# Substitutions in a minibinder against a nucleotidyltransferase domain

Target, nucleotidyltransferase domain-containing protein from Clostridia: MAVTSLQEIRKTINSICQDDRINRIVLFGSYARGSEDDHSDIDLFIDSDRQITGFDYFELKACFEDALGCEIDLVSDVDLIPYSRIENEIRTTGVTVYER

Starting binder, a minibinder: SDEEVEELIEEIERPPTDPAERKRVRRKALRVLREIARKLRDEELDEEELELYAELIAKYKEHLPDRSRSLRKMLRFLEEALAAAREELRRAR

Everything below about structure or binding is computed, taken from a model's own scoring of the interface, and none of it has been measured.

Mutant 1. The starting design is the parent. K73 lies on the binder's helix 4, and K73E swaps its positive charge for a negative one. Does the substitution help?

Prediction: K73E strongly underperforms the parent in silico, so the parent stays. In the parent, K73 packs against Y57 and D79 of the target and forms a salt bridge with D79. With glutamate the model finds no placement it trusts, so no new contacts can be read. A likely reason is charge: E73 would face the acidic D79 with a like charge.

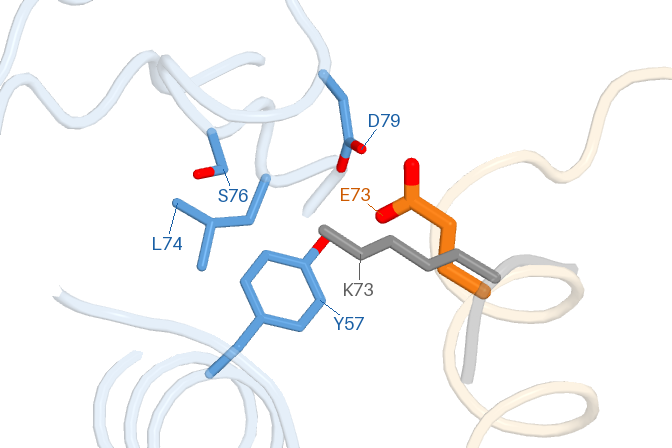
Close-up of K73E laid onto the parent's pose, with the old side chain gray, the new one orange, and target residues Y57, L74, S76 and D79 blue. Only one of the repeated predictions is pictured each time, with dashes for its possible hydrogen bonds; only those that persist from model to model count as bonds in the text.

Mutant 2. I12V + R41K pairs a slight trim on the binder's helix 1 with a change of one positive residue for another on helix 2. What does the pair do?

Prediction: I12V + R41K is expected to hurt binding, and the parent is kept. I12 has no lasting contact with the target, whereas R41 packs on target F55 and forms a salt bridge with D56. The mutant's pose is too uncertain to show what becomes of either site. Both substitutions are mild, the contacts don't explain the loss, and the blame can't be divided between them.

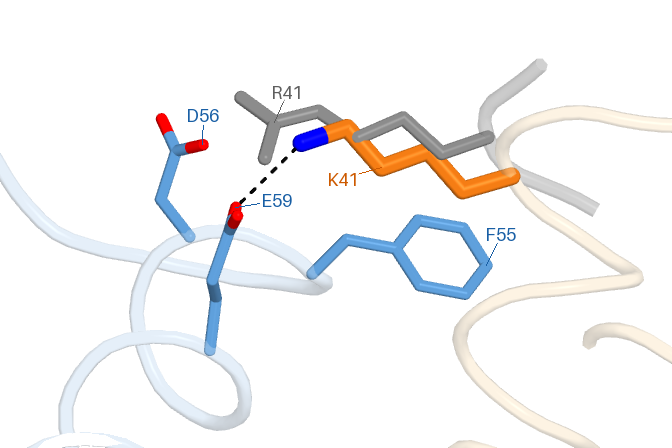
Close-up of R41K, with target residues F55, D56 and E59.

Mutant 3. R41H changes the same helix 2 position of the binder, this time to a smaller, aromatic side chain. Is histidine a fair replacement for arginine?

Prediction: R41H is predicted to diminish binding, and the parent remains. H41 still packs on target F55, but the salt bridge to D56 is gone. Nearby, binder L40 also loses its packing on F55, while the backbone of binder R69 gains a hydrogen bond to D73. The loss probably reflects the missing charge pair, since histidine is a weaker partner for an acid than arginine.

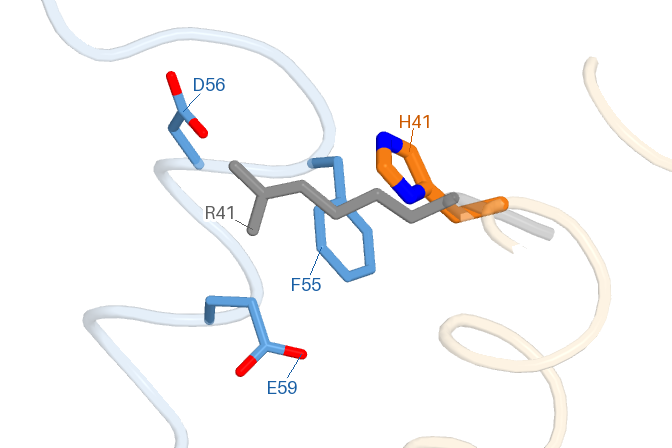
Close-up of R41H, with target residues F55, D56 and E59.

Mutant 4. L78R places a long, charged side chain where the binder's helix 4 had a greasy one. Can the position take it?

Prediction: L78R is expected to hurt binding badly, and it is not carried forward. L78 makes no lasting contact with the target in the parent, and the mutant has no dependable pose to compare. The contacts therefore don't explain the result. One possibility is that the leucine matters to the binder's own packing, which a charge could disturb.

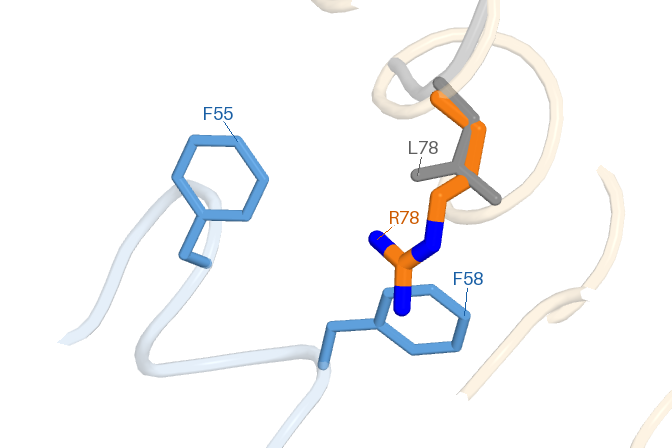
Close-up of L78R laid onto the parent's pose, with target residues F55 and F58.

Mutant 5. A37L enlarges a small hydrophobic side chain on the binder's helix 2. Does the extra bulk pay?

Prediction: A37L outperforms the parent in silico and becomes the new parent. Alanine already packs on target F55 and F58, and leucine keeps both contacts. Elsewhere, the backbone of binder R69 gains a hydrogen bond to D73, and the side chain of S70 gains one to the backbone of L74. The likely benefit is that a larger greasy side chain covers more of the two phenylalanines.

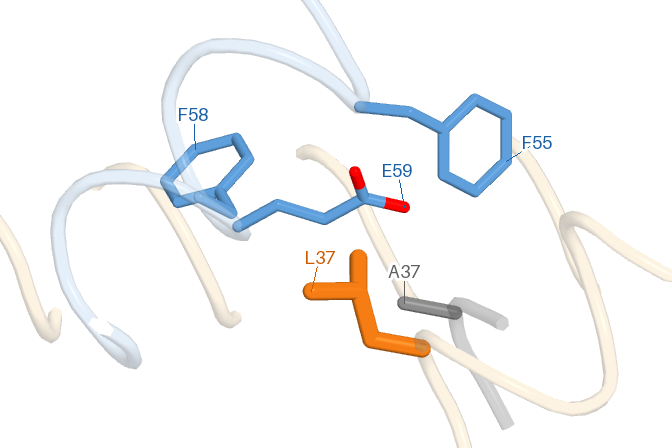
Close-up of A37L, with target residues F55, F58 and E59.

Mutant 6. R34E + S70V reverses a charge on the binder's helix 2 and replaces a small polar residue on helix 4 with a hydrophobic one. How does the pair fare?

Prediction: R34E + S70V strongly underperforms in silico, leaving the parent with A37L in place. There, R34 packs on target A62 and pairs with D66, while S70 packs on K61, D73 and L74 and hydrogen-bonds to D73 and the backbone of L74. The mutant yields no reliable pose. E34 would set a negative charge near D66 and V70 can't hydrogen-bond through its side chain, so either could plausibly do harm; this mutant can't separate them.

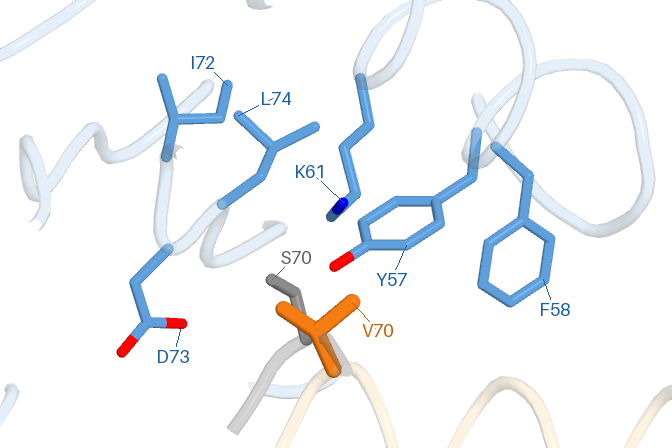
Close-up of S70V, with target residues Y57, F58, K61, I72, D73 and L74.

Mutant 7. R34H returns to that helix 2 position of the binder alone, trading a long charged side chain for a shorter aromatic one. Better or worse?

Prediction: R34H is predicted to boost binding, and it joins A37L in the new parent. R34's salt bridge with target D66 gives way to hydrogen bonds from H34 to E65 and D66, with packing on A62 and E65. Binder L30 now also packs on E65, L37 on E59, and S70 hydrogen-bonds to K61. In exchange, R69 loses its backbone hydrogen bond to D73, and K73 its packing on D79. Histidine may suit the site because it is both polar and able to pack.

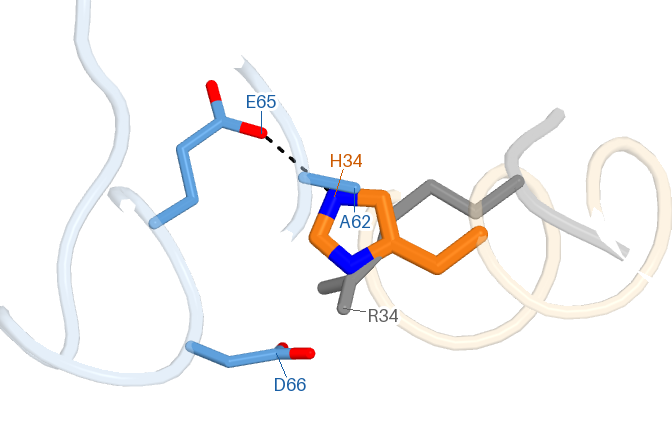
Close-up of R34H, with target residues A62, E65 and D66.

Mutant 8. L71A cuts a hydrophobic side chain on the binder's helix 4 down to a methyl group. Does the binder miss it?

Prediction: L71A is expected to hurt, so the parent is unchanged. L71 has only slight contact with target K61 and E71, and A71 has none that lasts. The neighborhood also rearranges: binder L30 and H34 lose their contacts with E65, while H34 turns to F58 and E59, and the side chain of R27 hydrogen-bonds to the backbone of G69. The smaller side chain may simply leave this edge less filled.

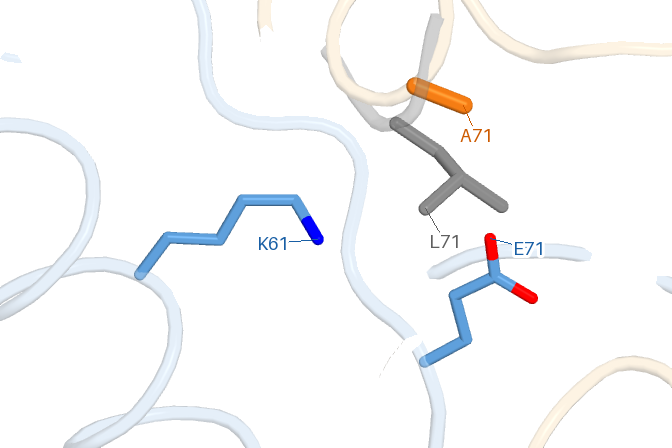
Close-up of L71A, with target residues K61 and E71.

Mutant 9. F77N replaces a large aromatic residue on the binder's helix 4 with a small polar one. Is the ring needed?

Prediction: F77N is predicted to diminish binding severely, and the parent stands. F77 packs on target G54, F55 and F58, whereas the asparagine mutant has no pose worth reading. Asparagine is smaller and polar, so it is probably a poor match for a patch containing two phenylalanines.

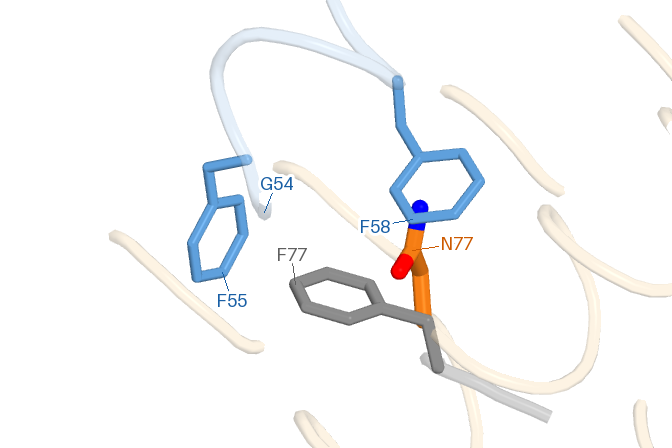
Close-up of F77N laid onto the parent's pose, with target residues G54, F55 and F58.

Mutant 10. S70V is now made by itself on the binder's helix 4. Valine is close to serine in size but lacks the hydroxyl. Does that matter?

Prediction: S70V alone underperforms by a wide margin in silico and is dropped. S70's side chain hydrogen-bonds to target K61 and D73 and to the backbone of I72 and L74, its backbone bonds to D73, and it packs on K61, D73 and L74. V70 keeps only the packing on K61. The whole pose shifts: binder K23 and R27 gain contacts, while L30 and H34 lose theirs with E65. Losing the hydroxyl is the likely cause.

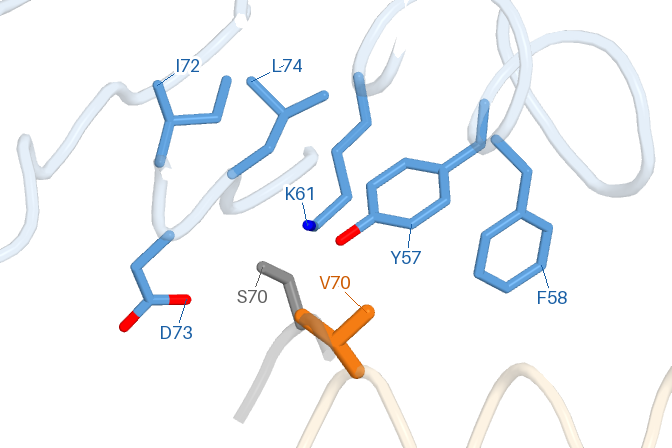
Close-up of S70V, with target residues Y57, F58, K61, I72, D73 and L74.

Mutant 11. L71T + A81N introduces two polar side chains on the binder's helix 4. Do they improve on leucine and alanine?

Prediction: L71T + A81N is expected to help, and both substitutions enter the new parent. T71 hydrogen-bonds to target K61 and E71 and packs on E71, where leucine made only slight contact. N81 packs on F55, which A81 did not reach. Binder R38 gains salt bridges with E59 and D66, though R41 loses its own with D56. Threonine's hydroxyl suits charged neighbors, but the pair shares the credit.

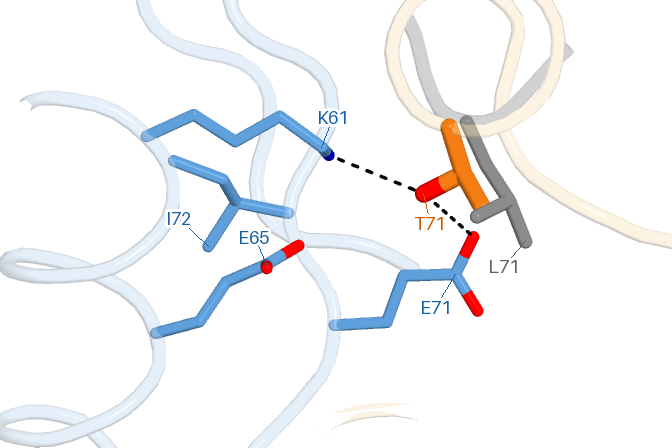
Close-up of L71T, with target residues K61, E65, E71 and I72.

Mutant 12. H34V + L37K alters two positions on the binder's helix 2, making one hydrophobic and the other charged. Does the helix tolerate the exchange?

Prediction: H34V + L37K is predicted to diminish binding sharply, and the parent is retained. In it, H34 packs on target A62 and E65 and hydrogen-bonds to E65 and D66, while L37 packs on F55 and F58. The mutant's pose can't be trusted. V34 can't make those hydrogen bonds, and K37 would bring a charge to two aromatic rings; either may hurt, and the pair doesn't show which matters more.

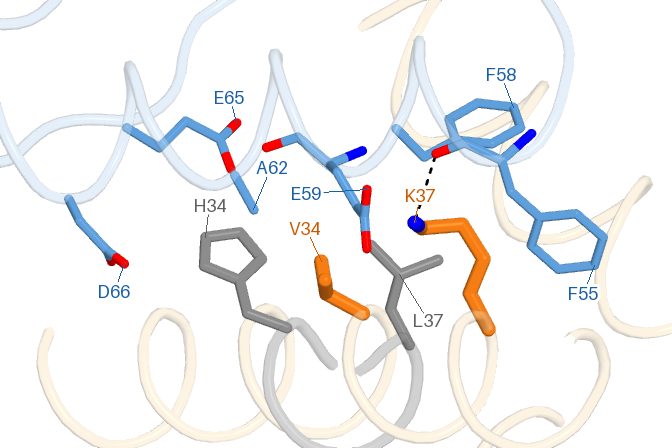
Close-up of H34V + L37K, with target residues F55, F58, E59, A62, E65 and D66.

Mutant 13. R38H + R69Y replaces two arginines with aromatic residues, one on the binder's helix 2 and one on helix 4. What follows?

Prediction: R38H + R69Y is expected to hurt greatly, so neither substitution is kept. R38 had salt bridges with target E59 and D66, and H38 retains just a hydrogen bond to E59. R69 lightly touched D73 and I86; Y69 has a backbone hydrogen bond to D73. Binder H34 also loses its bond to D66. Giving up positive charge beside acidic residues may contribute, but the two effects aren't separated.

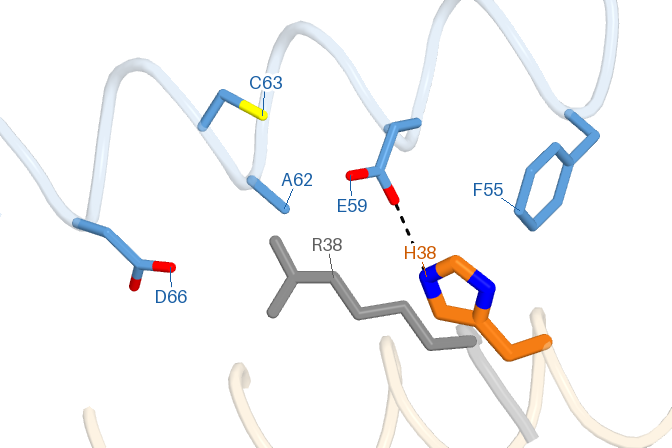
Close-up of R38H, with target residues F55, E59, A62, C63 and D66.

Mutant 14. F77L keeps the helix 4 position of the binder hydrophobic but removes the ring. Is greasiness enough?

Prediction: F77L underperforms the parent in silico, which therefore stays. L77 packs on target F58 but no longer on G54 or F55. Binder H34 also loses its hydrogen bond to D66, and R38 its salt bridge there. Leucine is smaller and not aromatic, so it probably covers less of the patch.

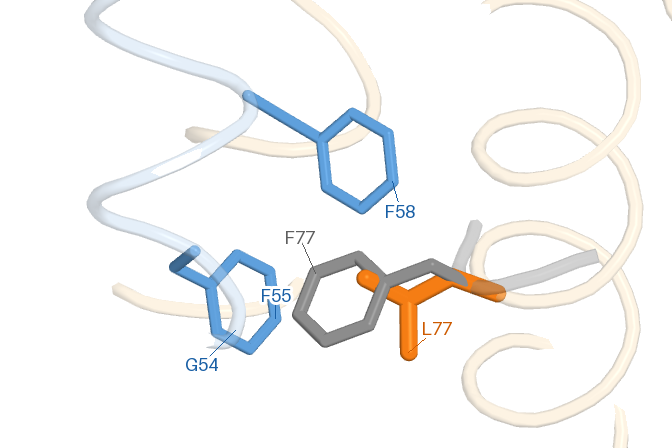
Close-up of F77L, with target residues G54, F55 and F58.

Mutant 15. R26L removes a positive charge from the binder's helix 2 and leaves a hydrophobic side chain. What is the cost or gain?

Prediction: R26L is predicted to boost binding and becomes part of the new parent. This comes despite the loss of R26's salt bridge with target E71; L26 has no lasting contact at all. Binder R41 regains its salt bridge with D56 and L37 its packing on E59, while R38 gives up its contacts with E59 and D66. Such a mixed exchange doesn't clearly explain the gain.

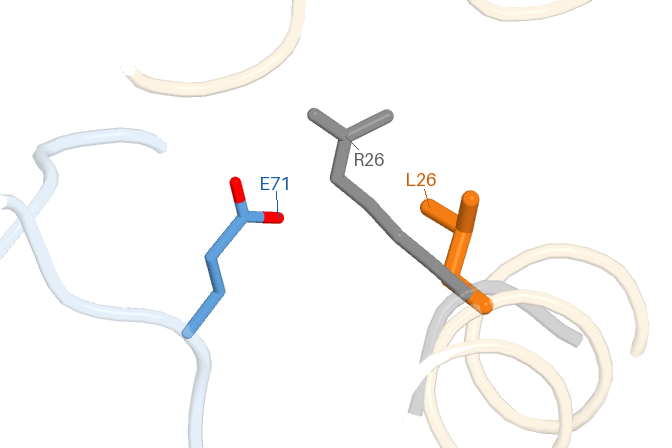
Close-up of R26L, with target residue E71.

Mutant 16. T71I swaps threonine on the binder's helix 4 for a larger, purely hydrophobic residue. Does the interface accept it?

Prediction: T71I is expected to hurt severely, and threonine stays in the parent. I71 still packs on target E71 but loses the hydrogen bonds to K61 and E71. Binder H34 loses its bond to D66, and new contacts from R69 to D43 and K73 to Y57 don't make up the difference. The missing hydroxyl is the probable reason.

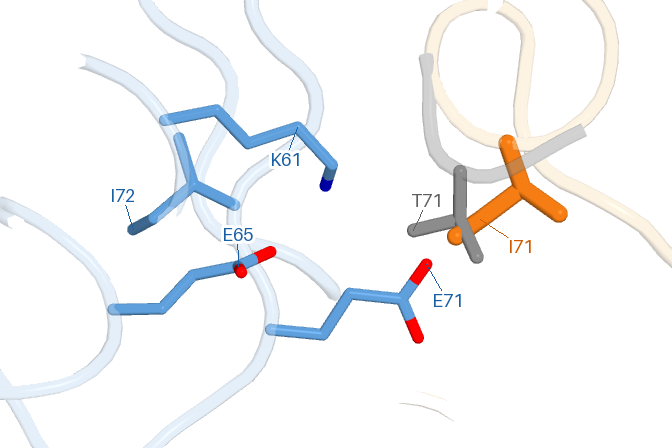
Close-up of T71I, with target residues K61, E65, E71 and I72.

Mutant 17. R41K, on the binder's helix 2, is tested without a companion. Is lysine as good as arginine here?

Prediction: R41K is predicted to leave binding about where it was, so the parent is kept. R41 packs on target F55 and E59 and forms salt bridges with D56 and E59. K41 holds on to F55 and the D56 salt bridge but drops E59. The retained positive charge probably accounts for the near-equal result.

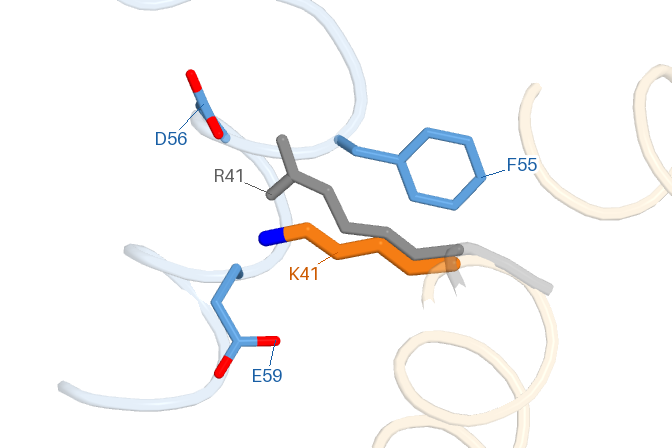
Close-up of R41K, with target residues F55, D56 and E59.

The best design overall is the parent from mutant 15, carrying R26L, R34H, A37L, L71T and A81N, and it is predicted to bind far better than the starting design: SDEEVEELIEEIERPPTDPAERKRVLRKALRVLHEILRKLRDEELDEEELELYAELIAKYKEHLPDRSRSTRKMLRFLEENLAAAREELRRAR

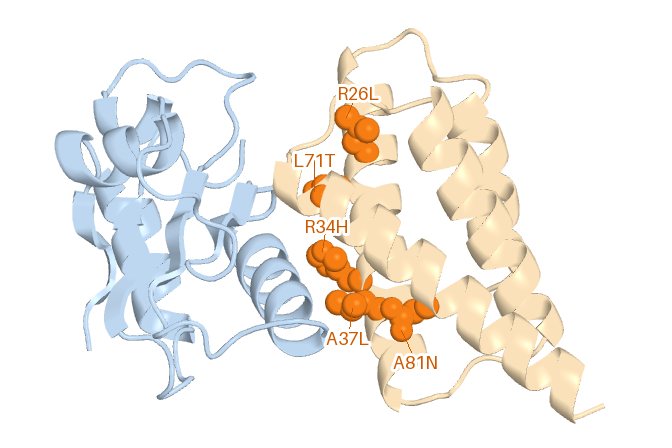
The whole final complex, with the target pale blue, the binder pale orange, and the side chains that differ from the start shown as orange spheres.

What this target wants from a binder, as far as the predictions go, is two helices with distinct duties. Around target F55 and F58 they favor hydrophobic bulk: leucine at 37 over alanine, and phenylalanine at 77, where leucine is worse and asparagine far worse. Beside the acidic residues they favor complementary partners. Position 41 accepts arginine or lysine but not histidine, position 73 wants lysine rather than glutamate, and position 34 does best with histidine, which hydrogen-bonds to E65 and D66.

Near target K61, E71 and D73, small hydroxyl side chains do well. Serine at 70 is strongly preferred to valine, and threonine at 71 to isoleucine. Threonine's advantage over leucine is less certain, because it arrived together with A81N.

The predictions advise against acids facing acids, against hydrophobic residues where a hydroxyl is bonding, and against arginine at 78, although the contacts don't say why. They also caution against counting salt bridges: R26L loses one and still comes out ahead.